The target was a type II toxin-antitoxin system toxin of the RelE/ParE family, from Bilophila.

Target sequence: MSADQYYKVNWLRLALRDMREIATYIAQDSPKAGKAVVERIWQEGQRLCSLADRGRPGRVPGTRELVLDGLPYFLAYRVKGRTVQILRVIHTSRQWPLQ

Starting nanobody, the first template: QVQLVESGGGSVQAGGSLRLSCAASGNISSIKAMGWFRQAPGKEREGVAALITGSGSTYYADSVKGRFTVSLDNAKNTVYLQMNSLKPEDTALYYCAASLNDPEVLFTYPFIYQYWGQGTQVTVSA

Computed backbone of the complex, before any changes:
């Protein structure tokens, strides 16, 4: 196992709060589904530690976007040095960038 | 790597108090948060409390607010959970956990924490 190209993944506060809002919204119908979706989003974001270029160039200059396969969300992130900074977790139907 | 060792569990009558300890060792400079979880037989593991190591901010589950207090002794790299006014419902195996991330509002989600202790049993009799 090699760590040569490993990035630290840092979830910014707004991204964590986005995930809490997603969990809360889904939990109205199914608490287990809310947990599972948020855990899946977390796992996909953590994988950017070795796949930082996986996302497409983002709508906001200097950012990238990772569409989460099978989920209606994408991650907005940027790479600074050896750190992937996850900025937001956004529903694919929502207007981005926000006003 | 980080190792976490809990202690201080035991049996107590309802209304009593216990203080749990969690000693952290290894590469602890990277830890952003320490948390306490508990698991009763047949139930899911649930988040109890957390402390952010840099700011000292604390978070509590509603079920323990006002009764439990989490604190940190930086000199000993030890986090404590002071449990007062214990109820039979608090009976569980209590785990210490550590995260490389500030979990903030997600402090109750186990998947945020990368390191776990082996657990210490707390039993509260009626």
């Amino acid at each position: 196992m090699s760590a040569d190209q490993y990035y630290k993944v840092n979830w910014l506060r707004l991204a964590l709060r986005d995930m809490r809002e997603i969990a809360t919204y889904i939990a109205q119908d199914s608490p287990k589904a809310g947990k599972a979706v948020v855990e899946r989003i977390w796992q996909e974001g953590q994988r950017l530690c070795s796949l930082a270029d996986r996302g497409r160039p983002g709508r906001v200059p200097g950012t990238r976007e990772l569409v989460l396969d099978g989920l209606p969300y994408f991650l907005a992130y940027r790479v600074k040095g050896r750190t992937v900074q996850i900025l937001r977790v956004i529903h694919t139907s929502r207007q981005w960038p926000l006003q | 790597q980080v190792q976490l060792v809990e202690s201080g569990g035991g049996s107590v009558q309802a209304g009593g108090s216990l203080r749990l300890s969690c000693a952290a060792s290894g590469n602890i400079s990277s830890i952003k948060a320490m948390g306490w979880f508990r698991q009763a037989p047949g139930k899911e593991r649930e988040g109890v409390a957390a402390l952010i190591t840099g700011s000292g901010s604390t978070y509590y589950a509603d079920s323990v607010k006002g009764r439990f207090t989490v604190s940190l002794d930086n000199a000993k790299n030890t986090v404590y959970l002071q449990m007062n006014s214990l109820k039979p419902e608090d009976t569980a195996l209590y785990y210490c956990a550590a995260s490389l991330n500030d979990p903030e509002v997600l402090f109750t989600y186990p998947f945020i924490y990368q390191y776990w202790g082996q657990g210490t049993q707390v039993t509260v009799s009626a």

Everything that follows, structures and outcomes alike, was computed; none of it was measured in an assay.

### F111L with I112E

In simulations of the complex with the target, the F111L, I112E variant was predicted to bind far less favorably than the template. Both residues sit late in the binder's CDR3 loop. In the template, F111 packed against V38, E39 and W42 on a helix of the target, and its backbone hydrogen-bonded to W42. I112 lay against W42 too. With both replacements in, the model no longer settled on a placement it could trust, so the new contacts can't be read. My inference is that a charged glutamate suited the aromatic surface of the target's W42 poorly, but leucine also cost the loop an aromatic ring, and the pair doesn't separate the two. The template stayed as it was.

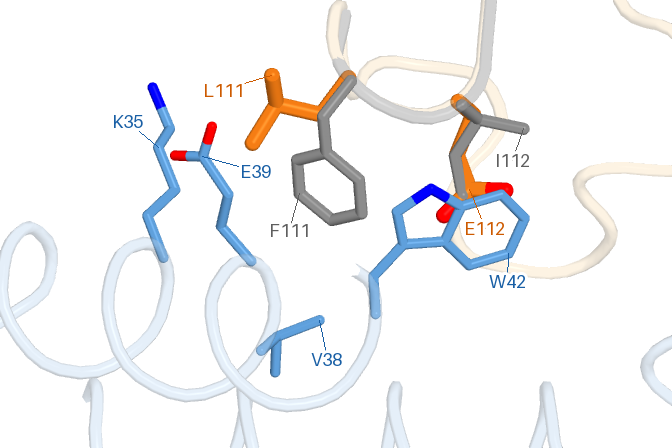
F111L and I112E in the binder, laid onto the earlier design's pose, with the old side chains in gray, the new ones in orange and target residues K35, V38, E39 and W42 in blue. These views use one predicted model apiece and draw its polar contacts as dashes; a bond that most other predictions lack is treated as absent in the text.

### V105D with Y109E

According to the structural model, V105D together with Y109E decreased binding to the target by a large margin. In the template, the binder's V105 packed on R17 and R20 of the target, and its Y109 packed on the target's K35. All three target residues are positively charged, so on charge alone you might have guessed that two acids would help. The prediction went the other way, and no dependable arrangement came out to show what the acids did. Perhaps the packing given up by valine and tyrosine mattered more than the charge gained, though nothing here divides the blame between the two replacements. The same template went forward.

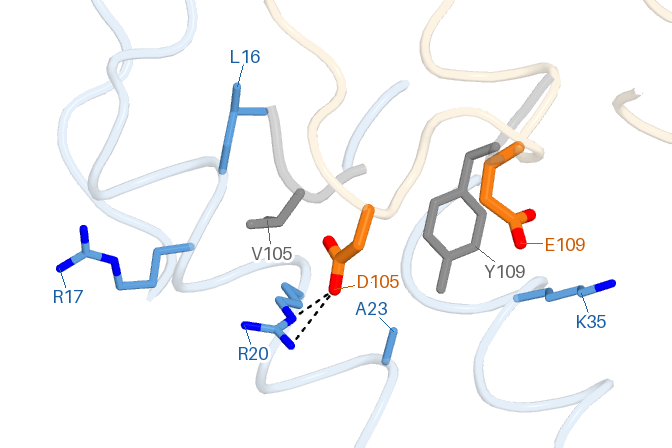
V105D and Y109E in the binder, shown with target residues L16, R17, R20, A23 and K35.

### I112P

Here's my read on I112P, going by the prediction: probably no real difference. The binder's I112 packed on the target's W42, and P112 did the same. Proline is smaller and stiffer than isoleucine, but it is also nonpolar, which may be why it was tolerated against that tryptophan. With nothing gained, the template kept its isoleucine.

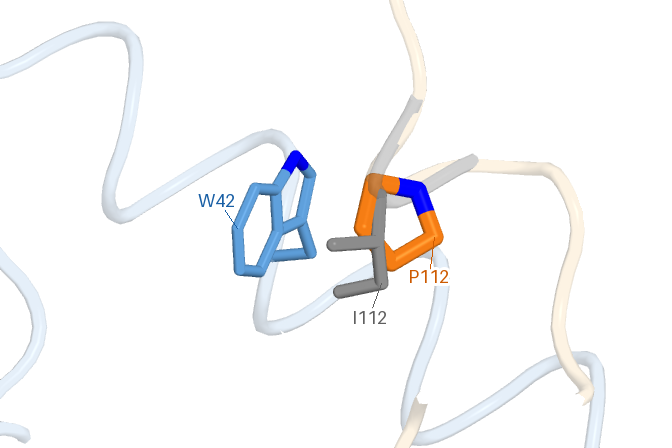
I112P in the binder, shown with W42 of the target.

### V105Q

For V105Q, the model expected binding to fall, and plainly so. This took up position 105 in CDR3 on its own, where valine had packed on the target's R17 and R20. Glutamine is longer and ends in a polar amide. Its contacts were left uncertain, because the predicted complex was not one to rely on. A likely reason for the loss is that a polar side chain gave up the compact nonpolar contact valine had made with the carbon-rich stretches of those arginines. V105 stayed in the template.

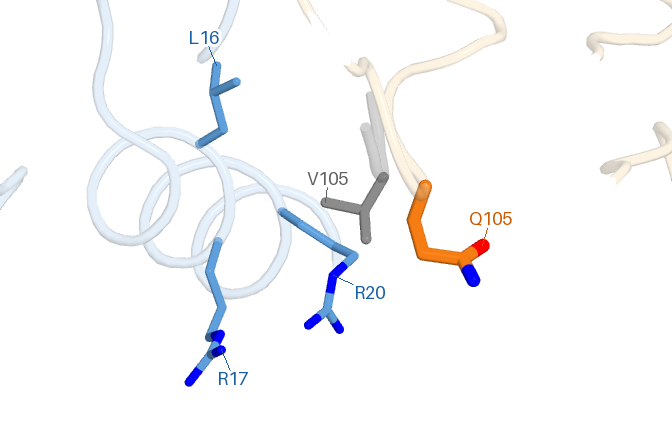
V105Q in the binder, shown with target residues L16, R17 and R20.

### N101D

N101D, early in CDR3 of the binder, was predicted to weaken binding to the target, and severely. The template's N101 packed on W42 of the target. Asparagine and aspartate are nearly the same size, so the main thing this replacement brought was a negative charge. The model lost its grip on how the variant would sit, and I can't point to a particular clash. The inference I'd offer is that a full charge was unwelcome at a spot where a neutral polar side chain had rested against an aromatic one. The asparagine was kept.

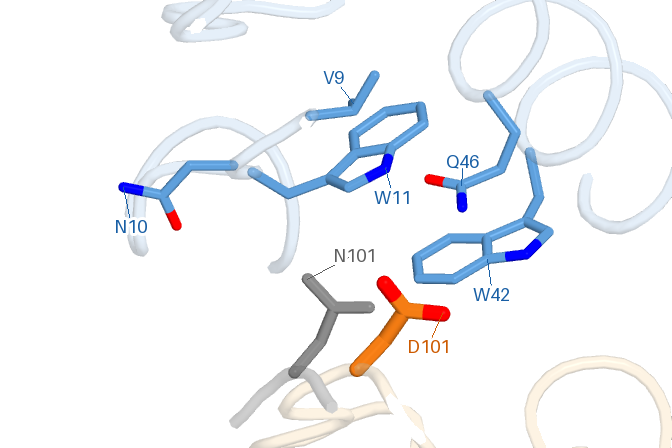
N101D in the binder, shown with target residues V9, N10, W11, W42 and Q46.

### Y109F

When introduced into this binder, Y109F was predicted to impair binding to the target, a plain loss rather than a collapse. The only chemical difference is the hydroxyl group: tyrosine has one, phenylalanine doesn't. In the template, Y109 packed on the target's K35. In the variant, F109 packed on A23 of the target instead. The ring was still there, but it had changed partners. One reading is that the more polar tyrosine suited a place beside a charged lysine better than a purely nonpolar ring did. Tyrosine stayed in the template.

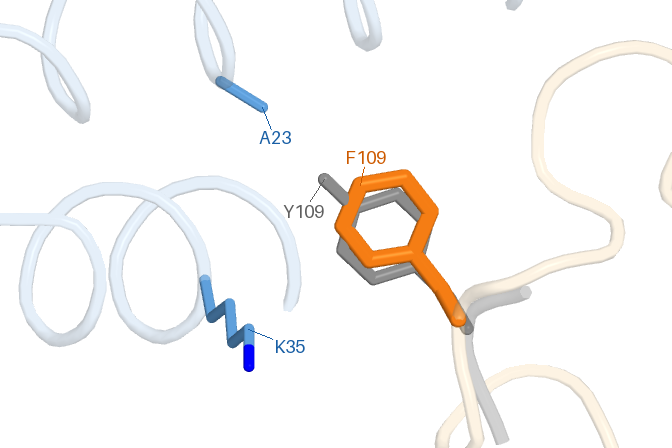
Y109F in the binder, shown with target residues A23 and K35.

### I112L with Q114D

In simulations of the complex with the target, the I112L, Q114D variant was predicted to bind less favorably than the template, again by a plain margin. At position 112 the contact looked much the same: isoleucine had packed on the target's W42, and so did leucine. At the end of the loop, the binder's Q114 had only grazed W42, and D114 made no lasting contact with the target at all. It is tempting to blame the aspartate, since it lost a small contact and added a charge, but no variant tried either replacement alone. The template was unchanged.

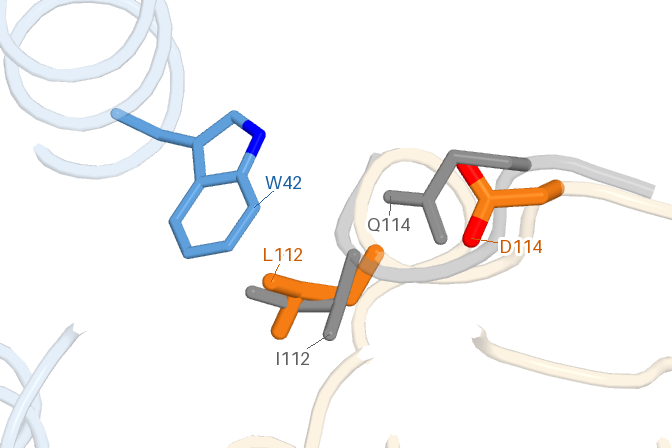
I112L and Q114D in the binder, shown with W42 of the target.

### P103L

According to the structural model, P103L decreased binding to the target, and by a lot. That may surprise you, because the template's P103 did little more than brush L16 of the target. It does sit between D102 and E104 of the binder, though, and those two acids formed salt bridges with the target: D102 with R13, E104 with R13 and R17. Proline stiffens a backbone and leucine doesn't, so the loop may have lost some of the shape that presented its neighbors. That is an inference, as the variant had no trustworthy pose to check it against. Proline was retained.

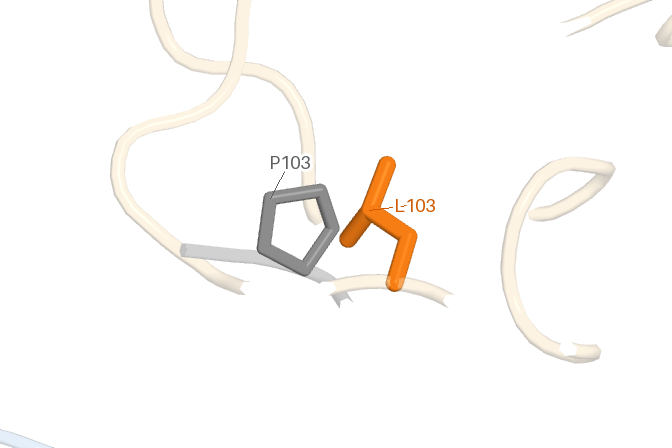
P103L in the binder, where no target residue is close enough to be drawn.

### P103F

Here's my read on P103F, again from the prediction: probably a loss in affinity, and a large one. The starting point was the same proline with its faint touch on the target's L16. Phenylalanine offered a big aromatic surface that could, in principle, have found more to hold on to. The model gave no firm view of where it went. As with leucine, losing proline's stiffness is a possible cause, and the added bulk doesn't seem to have made up for it. The template carried on with P103.

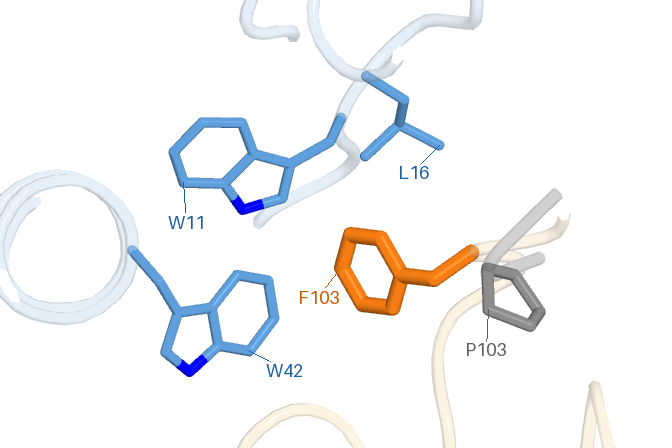
P103F in the binder, shown with target residues W11, L16 and W42.

### L106P

For L106P, the model expected binding to fall steeply. L106 lies in the middle of the binder's CDR3, and in the template it packed on L16, M19 and R20, all on one helix of the target. Proline is nonpolar too, but it is smaller and its ring is tied back to the backbone. It probably couldn't reach into that contact as leucine did. No clear binding arrangement emerged for the variant, so that remains a guess. L106 stayed.

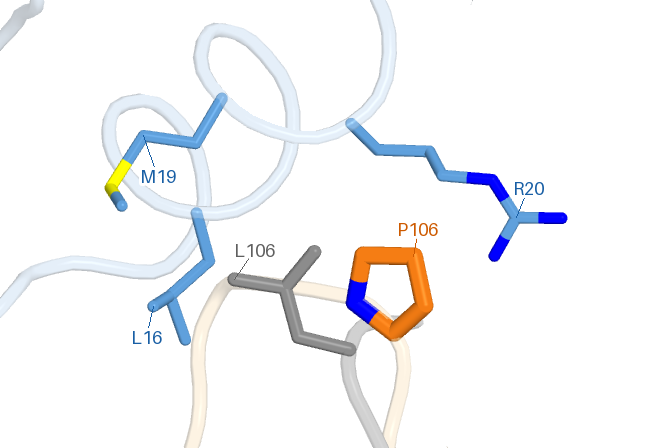
L106P in the binder, laid onto the earlier design's pose, with target residues L16, M19 and R20.

### F111W

F111W, late in CDR3 of the binder, was predicted to weaken binding to the target, plainly but not drastically. This time the pose could be read. W111 still packed on V38, E39 and W42 of the target, just as F111 had. The binder's Y109 even picked up packing on V38. What went missing was the hydrogen bond from the backbone at position 111 to the target's W42. The larger tryptophan may have shifted the loop enough to break it, and the extra packing evidently didn't compensate. Phenylalanine remained in the template.

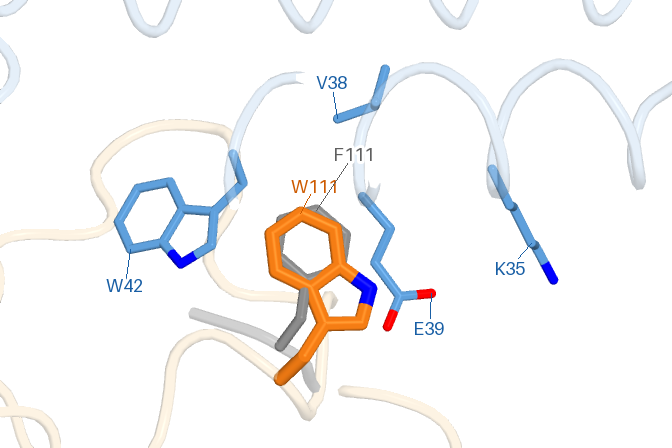
F111W in the binder, shown with target residues K35, V38, E39 and W42.

### L106N

When introduced into this binder, L106N was predicted to impair binding to the target badly. Leucine and asparagine are similar in size but not in character: one is oily, the other polar. The template's L106 had packed on the target's L16, M19 and R20, two of them nonpolar. An amide there would probably have paid a price for leaving water without getting much back. The variant's own contacts couldn't be established. Leucine was kept.

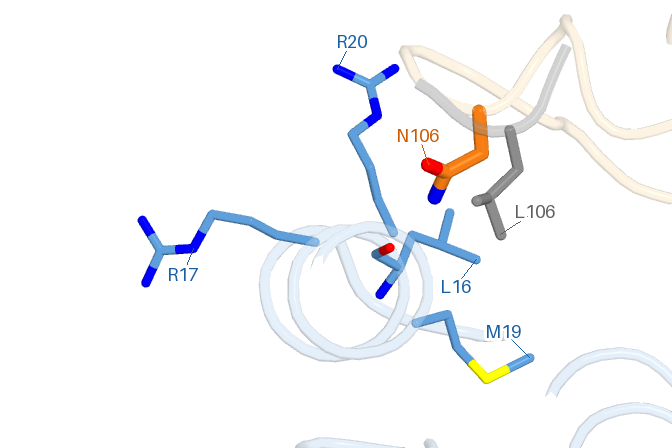
L106N in the binder, shown with target residues L16, R17, M19 and R20.

### P103M

In simulations of the complex with the target, the P103M variant was predicted to bind far less favorably than the template. Methionine is long, flexible and nonpolar, a third kind of side chain at a position that had only skimmed the target's L16. Once more, the model couldn't place the complex with any assurance. Leucine, phenylalanine and methionine differ in shape, but all three lack proline's rigid ring, which keeps loop stiffness as the simplest inference. The template held on to P103.

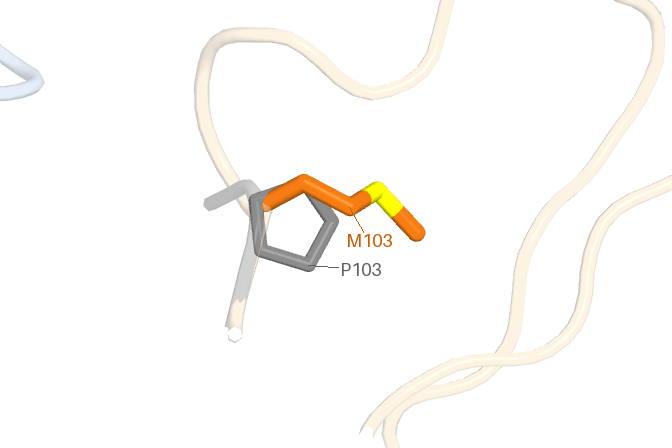
P103M in the binder, where no target residue is close enough to be drawn.

### L106F

According to the structural model, L106F decreased binding to the target by a large margin. This replacement kept position 106 nonpolar and made it bigger, against the same L16, M19 and R20 of the target. If greasiness were all that counted, it should have done well. A flat, bulky ring may simply not have fitted where leucine had, though the unsettled pose doesn't let us see that directly. L106 stayed in the template.

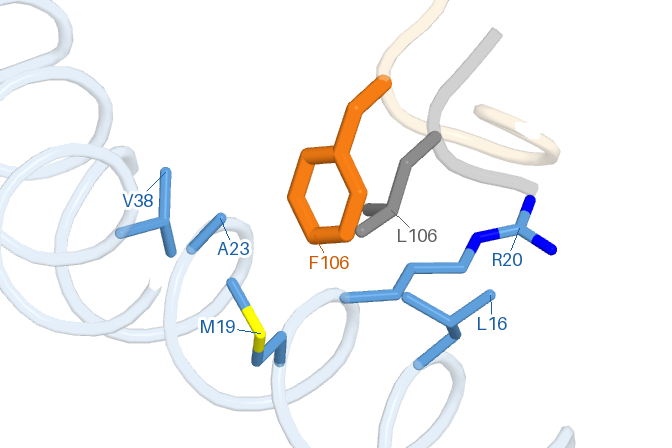
L106F in the binder, shown with target residues L16, M19, R20, A23 and V38.

### L106F with F111N

Here's my read on L106F with F111N, as predicted: probably a loss in affinity, and a heavy one. L106F had already done badly alone. F111N added a small polar side chain where phenylalanine had packed on V38, E39 and W42 of the target, with its backbone bonded to W42. Asparagine would be a poor stand-in for that aromatic packing, but its own share of the loss can't be isolated, and neither new side chain had a reliable position. The template was still the starting design.

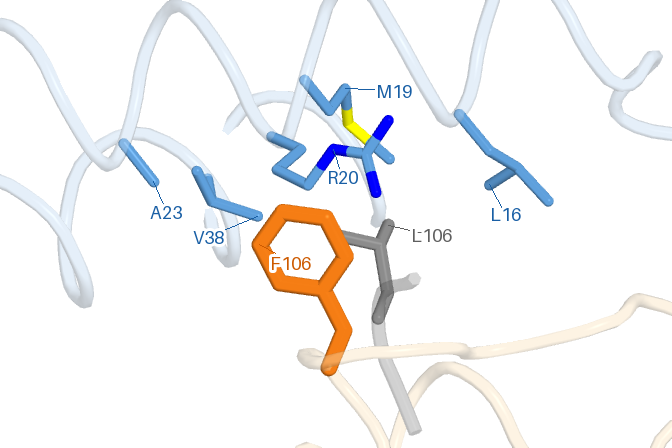
L106F from the paired variant, shown with target residues L16, M19, R20, A23 and V38.

### I112M

For I112M, the model expected binding to rise. The listed contact was no different: I112 had packed on the target's W42, and M112 packed there as well. So the contacts don't explain the gain. Methionine is unbranched and more flexible than isoleucine, and it may have settled against the tryptophan more easily, but that is only a suggestion. The variant became the new template, with M112 in place.

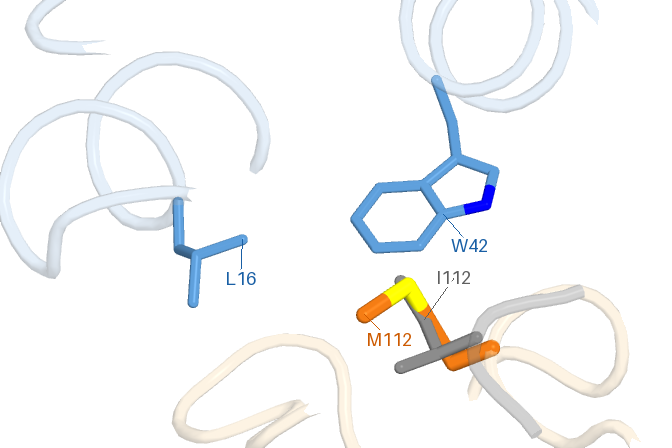
I112M in the binder, shown with target residues L16 and W42.

### N101Q

N101Q, early in CDR3 of the binder, was predicted to strengthen binding to the target. Here the contacts did change. N101 had packed on the target's W42. Q101 packed on W11 instead, in a strand of the target, and its side chain hydrogen-bonded to the backbone of W11. Glutamine carries the same amide as asparagine on a longer arm, and that extra reach probably made the new bond possible. Recall that the aspartate tried here brought charge without added length. Q101 joined M112 in the template.

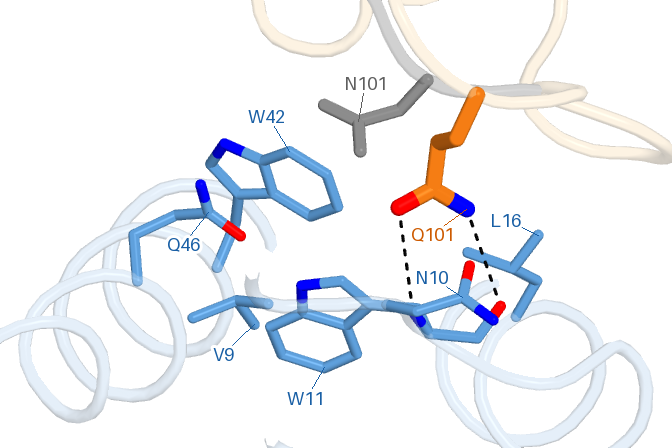
N101Q in the binder, shown with target residues V9, N10, W11, L16, W42 and Q46.

### F107W with M112P

When introduced into this binder, F107W together with M112P was predicted to improve binding to the target. Position 107 made no steady contact with the target, either as phenylalanine or as tryptophan. At 112, proline packed on the target's W42, as methionine had. The gains showed up elsewhere in the binder: E104 now packed on the target's L16, and the backbone of F111 hydrogen-bonded to W42. Proline's stiffness may have helped hold the loop for that bond, but the credit can't be divided. I112P had made no real difference in the starting design, and F107W was never tried alone. This variant became the template, and it was the last one.

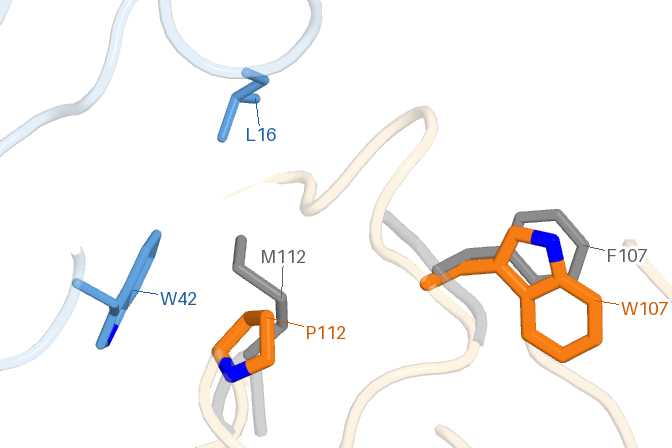
F107W and M112P in the binder, shown with target residues L16 and W42.

### The final design

The best design overall was therefore this last variant, carrying N101Q, F107W and I112P relative to the start, and it was predicted to bind far better than the starting nanobody.

Final sequence: QVQLVESGGGSVQAGGSLRLSCAASGNISSIKAMGWFRQAPGKEREGVAALITGSGSTYYADSVKGRFTVSLDNAKNTVYLQMNSLKPEDTALYYCAASLQDPEVLWTYPFPYQYWGQGTQVTVSA

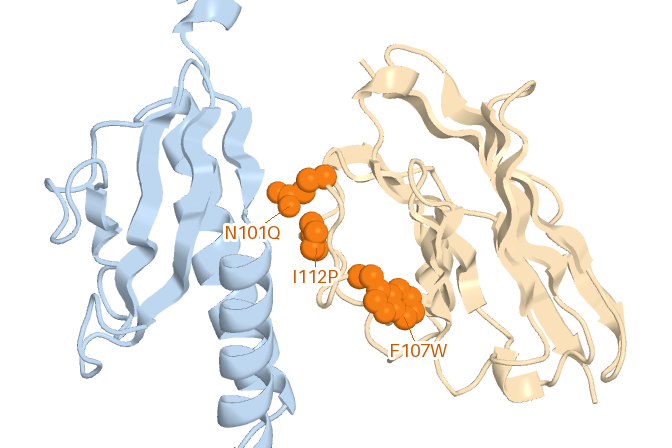
The whole final complex, with the target in pale blue, the binder in pale orange and the side chains that differ from the start as orange spheres.

### What this target wants from a binder

The predictions favored a CDR3 that lays nonpolar and aromatic side chains along the target's helices and keeps its acids for the arginines. At 106, leucine was the side chain to keep against L16, M19 and R20: proline, asparagine and phenylalanine all lost heavily. At 111, phenylalanine packed on V38, E39 and W42 while its backbone bonded to W42; tryptophan lost that bond, and leucine and asparagine fared badly only in pairs, so their own cost is less certain.

At 105, compact valine beat glutamine, and aspartate failed in company with Y109E. At 109, tyrosine beat phenylalanine, and in the final model it lay against K35 and V38. At 101, the favored side chain was neutral, polar and long enough to reach the backbone of W11; aspartate was one to avoid. Position 112 was more forgiving against W42: methionine helped, and proline was neutral at first and later part of a winning pair. Leucine and glutamate there appeared only in losing pairs.

P103 deserved protection despite touching almost nothing, since every replacement cost dearly. E104 kept its salt bridge to R13 in the final model, and the binder's framework residue E44 formed one with K35. Neither acid was ever varied, so their importance is inferred from contacts alone. The broader lesson is that matching charge to charge wasn't enough here: the predictions favored acids already well placed, and penalized the variants that put new ones where packing had been.